Client: The target is a Flavobacterium protein containing a lysozyme inhibitor LprI N-terminal domain: MNLKMMLLLIFPLASCLAQEINVRYQDSLVLLEKDLVKCIKEHSDNELDCRMEYYHALQYYEKEVYYAVSKIRDKTNTKAQTDEFIKAEVKWKDSSYWYLAKIMKEFQKTHPGKFVWTKGPGIKADARMFYQKNAQYFKDRINYLLSLVKS

The starting design is a 68-residue minibinder: MNFELYRTLTRMQQYAVPGYEEEIRKIAEKLVKENRELLEKVYEAADLLAEKPKEIIKKIIEEVLEES

Predicted structure:
């Protein structure tokens, strides 16, 4: 399923909107995991490409979840509370960049001067771990954001 | 599947750290000659990134596109 097609759907502002958003995005995360497994099975020579696509899909999902959650919270938040939520998202996104830099440095301790797309012995396993860590960082944020609108 | 787009964006994002920013320019310079459409798609997709890597990547792509 193409994630861009899901963006064209505008969910109604119903009294159970928070529940719908939680169910939708929890189900979407499950489907992303299934898509990753399928991609790796179908493109076994390109496992890292599959993990790159999965990571970027999670980046996209974090943005969509943030907007959906902020829309619900704006119904009851003051302007100051809305501004603080925006600042927190900007700060978290900056932290995700520094986390990426941190785990790249960890990779380069073992593989000096190399990157996760470099071919060579032992690089594939360490590159896999790099992408798994980045993916988990975004998954943790998505789940945190969704927890803010659960009852 | 947009493997080429995401592969390029991922590499540029990972180069958006101290010491490797010139590698972004090398990638963009190659793409403007070989696949300008892909470079323009990467420019748009950079909006997915955090502010700092987004600013670095988009500025470099803009410079390369203007020079070509």
């Amino acid at each position: 399923m193409n994630l861009k097609m899901m963006l064209l759907l505008i969910f109604p502002l119903a009294s159970c909107l928070a529940q719908e958003i939680n169910v939708r995005y929890q189900d979407s995360l499950v489907l992303l995991e299934k898509d990753l497994v399928k991609c790796i099975k179908e493109h076994s020579d390109n496992e890292l490409d599959c993990r790159m696509e999965y990571y970027h899909a999670l980046q996209y999902y974090e943005k969509e979840v943030y907007y959906a959650v902020s829309k619900i919270r704006d119904k009851t938040n003051t302007k100051a509370q809305t501004d603080e939520f925006i600042k927190a998202e900007v700060k978290w996104k900056d932290s995700s960049y520094w986390y990426l830099a941190k785990i790249m440095k960890e990779f380069q301790k073992t593989h000096p001067g190399k990157f996760v797309w470099t071919k060579g012995p032992g690089i594939k396993a360490d590159a896999r771990m790099f992408y798994q860590k980045n993916a988990q960082y975004f998954k943790d944020r998505i789940n945190y954001l969704l927890s803010l609108v659960k009852s | 599947m947009n493997f080429e787009l995401y592969r390029t964006l991922t590499r540029m994002q990972q180069y958006a750290v101290p010491g490797y920013e010139e590698e972004i320019r090398k990638i963009a310079e190659k793409l403007v000659k070989e696949n300008r459409e892909l470079l323009e798609k990467v420019y748009e997709a950079a909006d997915l990134l955090a502010e700092k890597p987004k600013e670095i990547i988009k500025k470099i792509i803009e410079e390369v596109l203007e020079e070509s």

What is the site like?

Consultant: It is mostly helical, with polar target residues such as D49, H56 and Q59, aromatics such as Y60 and Y97, and a loop bearing F115 and W117. Every structure and binding effect we discuss is computed, not measured.

Client: Hypothetically, would L48->V, in binder helix 3, make binding worse or better?

Consultant: Worse, by prediction. Neither version settles reliably on the target, so contacts cannot explain it. The starting design stays the parent, our best so far.

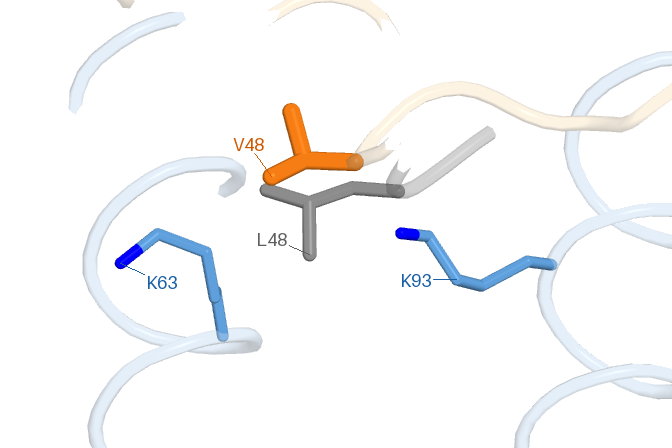
L48->V near target K63 and K93, with the parent overlaid on the variant's pose, the old side chain gray, the new orange and target residues blue. In every panel, a dashed line is a polar contact in that particular model; only those that persist from model to model count as bonds in the text.

Client: How do L48->Y and E51->L affect the favourability of binding?

Consultant: It is predicted to rise, making this the parent. A defined pose appears, with binder Y48 lying against target H56, Q59 and Y60 and hydrogen bonding to H56, plus a backbone bond to target K93. Binder L51, in helix 4, makes no consistent contact, though either edit could be responsible.

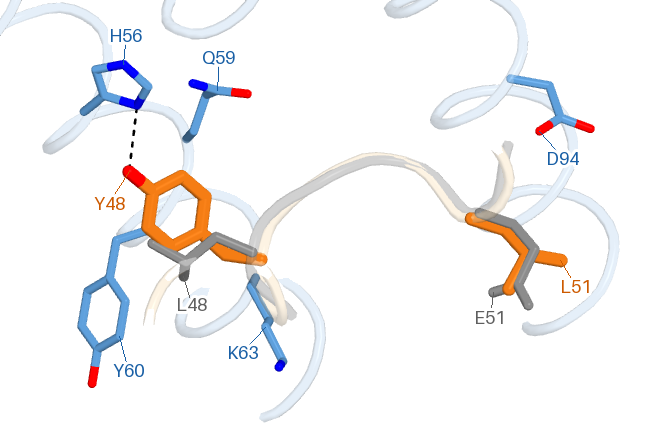
L48->Y and E51->L, with target H56, Q59 and Y60.

Client: Do Y6->P, L49->E and A50->E leave affinity intact?

Consultant: No, predicted affinity drops sharply, and the pose becomes uncertain. In the parent, Y6 of helix 1 rests on target M52, E53 and H56. In a binder loop, L49 grazes target Q59 and K93, and binder A50 meets that same lysine. Proline may disrupt the helix, but its effect isn't isolated.

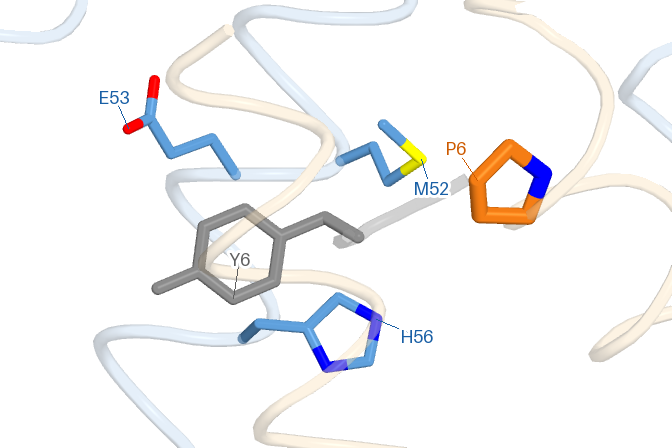
Y6->P overlaid on the parent's pose, with target M52, E53 and H56.

Client: Would R11->W make binding worse or better?

Consultant: Worse, in the model. The parent's R11, in helix 1, lies against target W117, while the variant has no dependable placement. A flexible, positive side chain may suit that ring better than another bulky ring.

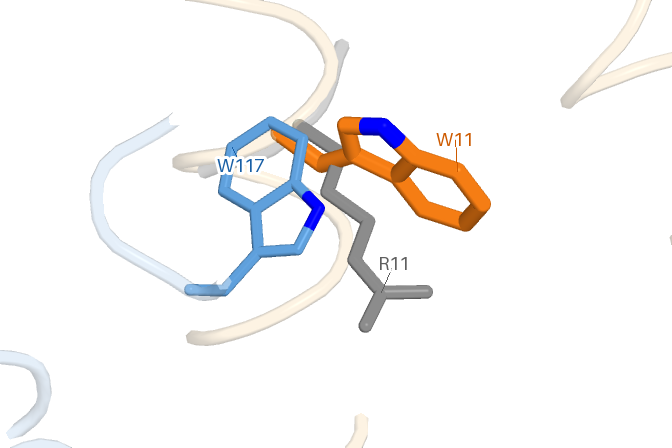
R11->W beside target W117.

Client: How is binding affected by L9->F with V17->E?

Consultant: It becomes far less favourable, by prediction, with no clear pose. In the parent's helix 1, L9 contacts target H56 and V17 brushes target Y97. Either the added bulk or the new charge could be responsible.

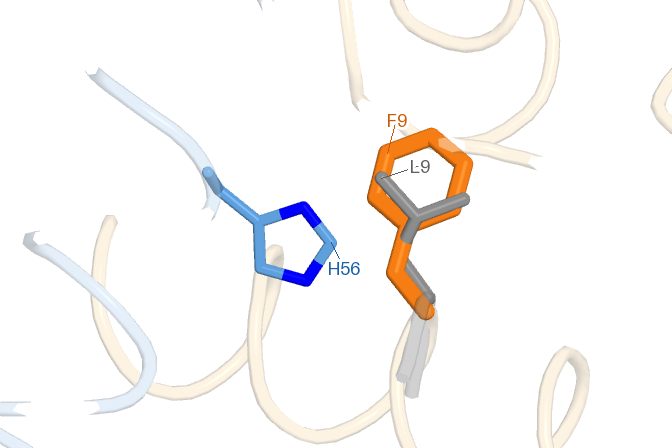
L9->F overlaid on the parent's pose, with target H56.

Client: Does T10->D leave affinity intact?

Consultant: No, predicted affinity actually increases greatly, and this becomes the parent. In helix 1, threonine touches target M52 and hydrogen bonds to target H56. Aspartate keeps both and adds packing and a hydrogen bond with target Y131, so its short carboxylate plausibly anchors two donors at once. Binder Q14 also gains target F115 and F130, while binder Y6 loses target M52.

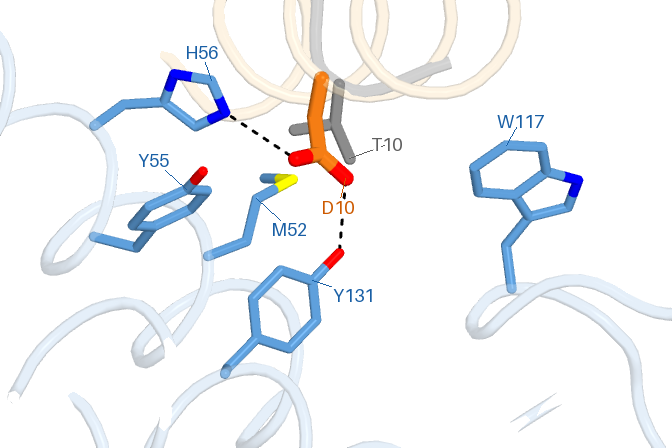
T10->D among target M52, H56 and Y131.

Client: Would F3->H make this a worse binder or a better one?

Consultant: Far worse, the prediction says. Binder F3, early in helix 1, covers target C39, D49, C50 and E53; with histidine, no reliable pose emerges. The smaller, more polar ring probably covers that patch poorly.

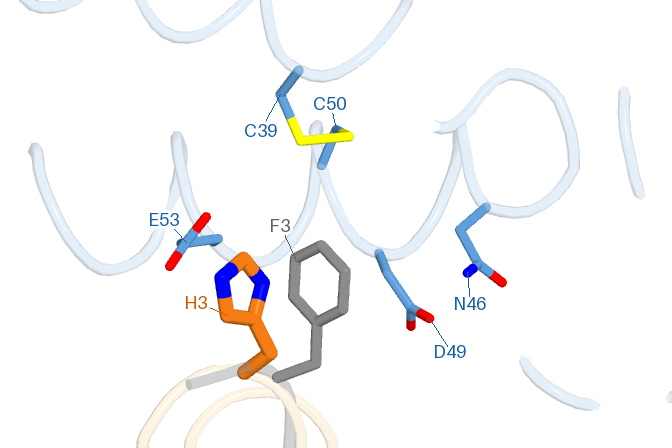
F3->H overlaid on the parent's pose, with target C39, D49, C50 and E53.

Client: What does R11->K do to the favourability of binding?

Consultant: It is essentially unaffected in the model, so the parent keeps arginine. Lysine also rests against target W117, suggesting that either long, positive side chain serves.

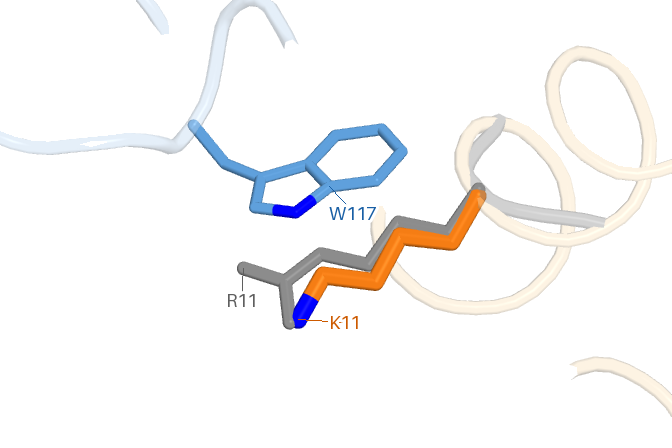
R11->K beside target W117.

Client: Do L9->E, P18->A and P53->Q leave affinity unchanged?

Consultant: No, computed affinity increases, and all three enter the parent. Binder position 9 trades packing against target H56 for contact and a hydrogen bond with target Y60. Binder A18, in helix 1, reaches target F115, where proline has no stable contact. Binder Q53, in helix 4, meets target Y97 as proline does.

Elsewhere, binder Y6 and A45 gain target Y60, while binder F3 loses the target cysteines. Removing prolines may help the helices, but no single edit can take the credit.

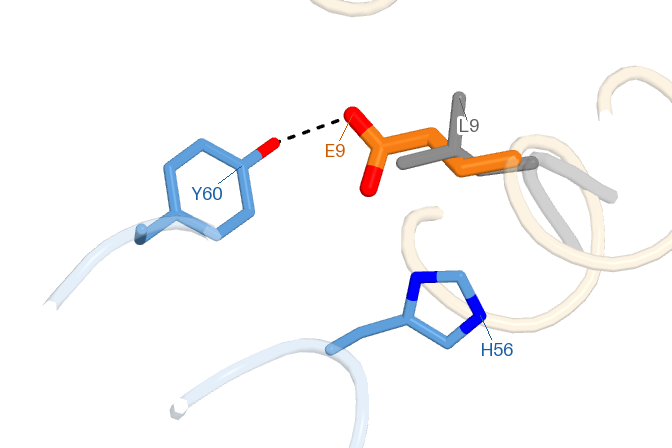
L9->E with target H56 and Y60.

Client: Hypothetically, is binding worse or better with Q53->L?

Consultant: Much worse, as modelled. Glutamine lies against target Y97, whereas the leucine variant cannot be placed with confidence. Proline also makes that contact, so the contacts don't explain the loss.

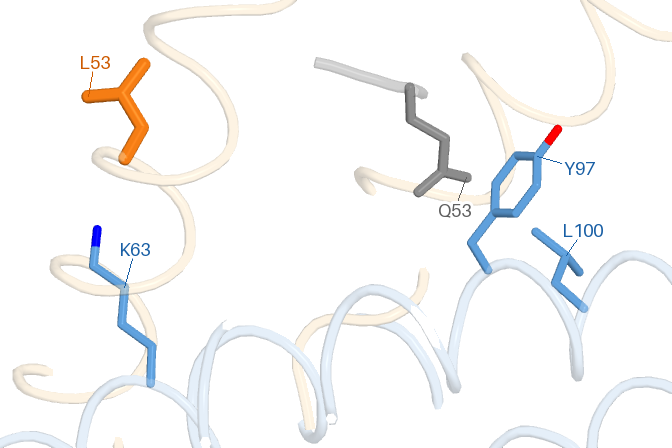
Q53->L overlaid on the parent's pose, with target K63, Y97 and L100.

Client: How does A50->G affect the favourability of binding?

Consultant: It is predicted to fall steeply. The loop alanine touches target K93 and Y97, but glycine holds neither. The pose shifts, with binder E9 and A45 losing packing against target Y60, and binder A18 leaving target F115. The methyl group may both supply contact and restrain the loop.

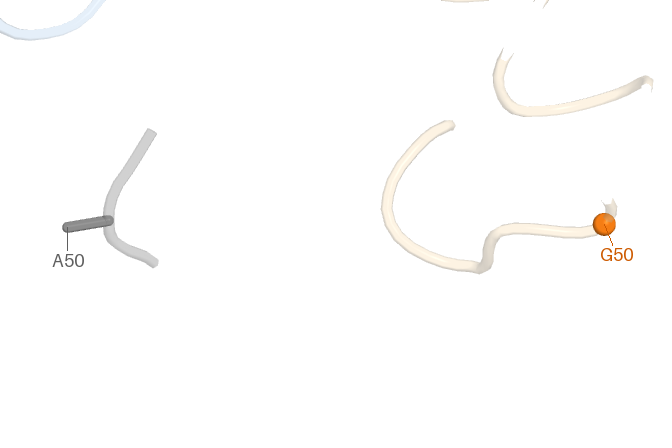
A50->G, with the parent overlaid on the variant's pose.

Client: Is affinity intact after R11->S?

Consultant: No, expected affinity drops greatly, and no trustworthy pose remains. Serine is probably too short to replace arginine against target W117.

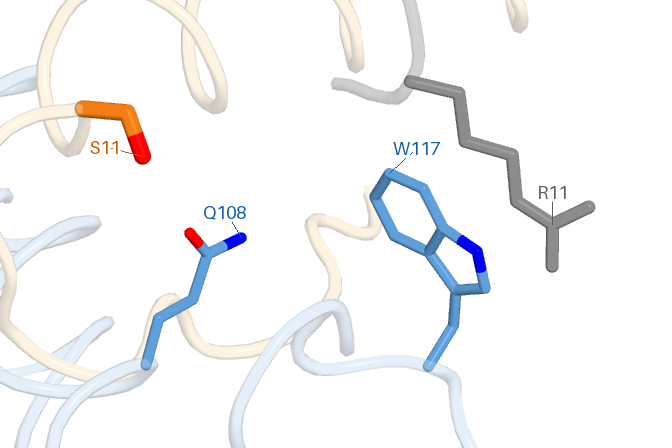
R11->S overlaid on the parent's pose, with target Q108 and W117.

Client: Would M1->F with D10->R make binding worse or better?

Consultant: Far worse, by prediction. At the binder's tip, position 1 swaps packing against target E53 for a backbone hydrogen bond. Binder R10 bonds to target Q59 and the backbone of target M52, but lacks aspartate's bonds to target H56 and Y131. Binder E9 also switches from target Y60 to H56. The new bonds seem a poor substitute, though the two edits cannot be separated.

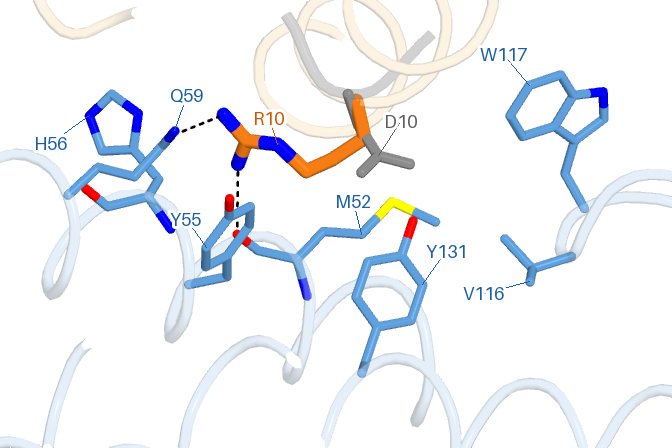
D10->R among target M52, H56, Q59 and Y131.

Client: How does binding respond to Q13->S and Q14->V, in helix 1?

Consultant: Its computed favourability goes far down. Binder Q13 hydrogen bonds to target Q59, while serine only skims target L100. Binder V14 retains target M104, F115 and W117 but loses F130. Both replacements are shorter, so reach may matter at either position.

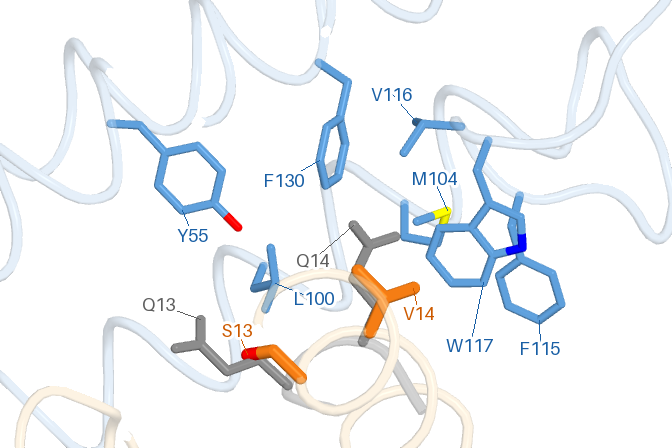
Q13->S and Q14->V, with target L100, M104, F115, W117 and F130.

Client: Do L5->M, Y6->F and R11->L leave affinity intact?

Consultant: No, predicted affinity falls heavily, leaving the pose unresolved. In the parent, L5 grazes target Y60, Y6 sits against target E53, H56 and Y60, and R11 meets target W117. Losing the positive charge would fit the other position 11 variants, but the missing tyrosine hydroxyl or the methionine could also contribute.

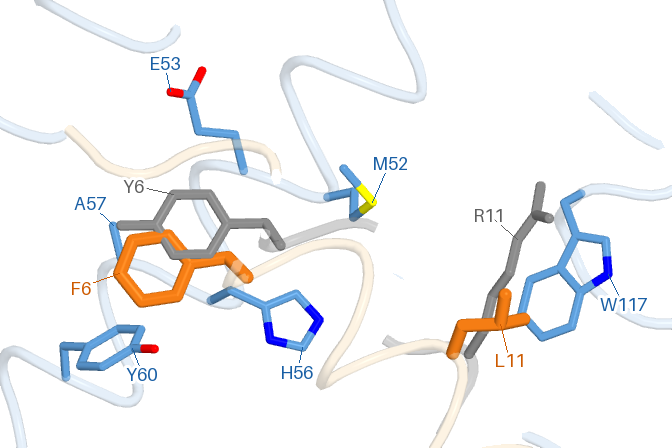
Y6->F and R11->L overlaid on the parent's pose, with target E53, H56, Y60 and W117.

Client: Would Y15->L with Y48->V be worse for binding or better?

Consultant: Neither, in the model, so the parent stays. Binder L15, in helix 1, keeps tyrosine's contacts with target F115 and W117. Binder V48 keeps target K63, adding target Y60 and a backbone bond to K93, while binder E9 loses packing against target Y60. Valine's cost in the starting design may therefore depend on context.

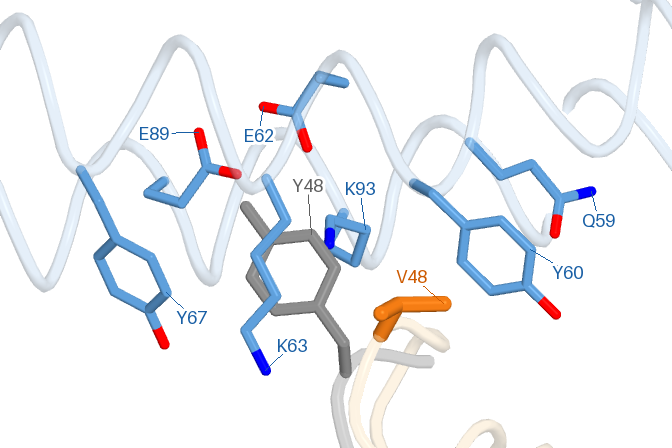
Y48->V with target Y60, K63 and K93.

Client: How do Y15->W and Y48->F affect the favourability of binding?

Consultant: It is predicted to stay about the same, and neither edit is kept. Binder W15 still meets target F115 and W117, and binder F48 touches target Y67 as well as K63. Neither tyrosine hydroxyl appears essential.

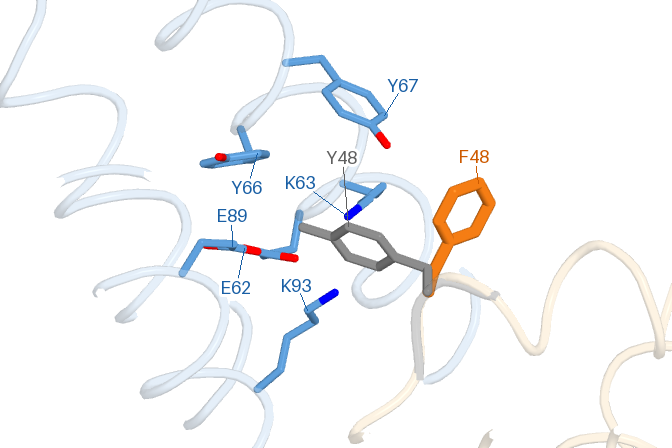
Y48->F with target K63 and Y67.

Client: Which design is best overall?

Consultant: The one carrying L9->E, T10->D, P18->A, L48->Y, E51->L and P53->Q. It has a confidently modelled interface and is predicted to bind far better than the start: MNFELYRTEDRMQQYAVAGYEEEIRKIAEKLVKENRELLEKVYEAADYLALKQKEIIKKIIEEVLEES

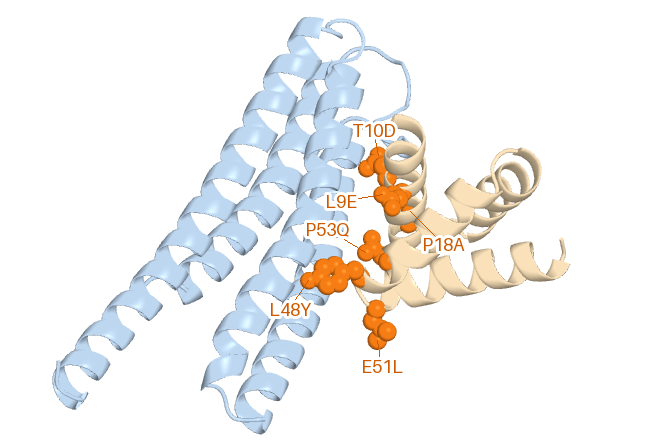
The final complex, with the target pale blue, the binder pale orange and side chains that differ from the start as orange spheres.

Client: What does this target want from a binder?

Consultant: The predictions favour an interface carried mainly by binder helix 1. Single edits support aspartate at 10, bonding to target H56 and Y131; phenylalanine at 3, against target D49 and E53; and arginine or lysine at 11, against target W117. Further along the binder, they support alanine at 50 and glutamine over leucine at 53, both beside target Y97.

Grouped edits point less firmly to glutamate at 9 for target Y60, tyrosine at 6, glutamines at 13 and 14, and alanine at 18. The model also shows binder R7 forming a salt bridge with target D49, and binder V17 nestled among target Y97, L100, A101 and M104. Binder positions 15 and 48 appear to accept several hydrophobic side chains once the rest is in place.

The predictions argue against histidine at 3, tryptophan or serine at 11 and glycine at 50 and, more tentatively, against prolines in helix 1, arginine at 10 and shorter side chains at 13 and 14.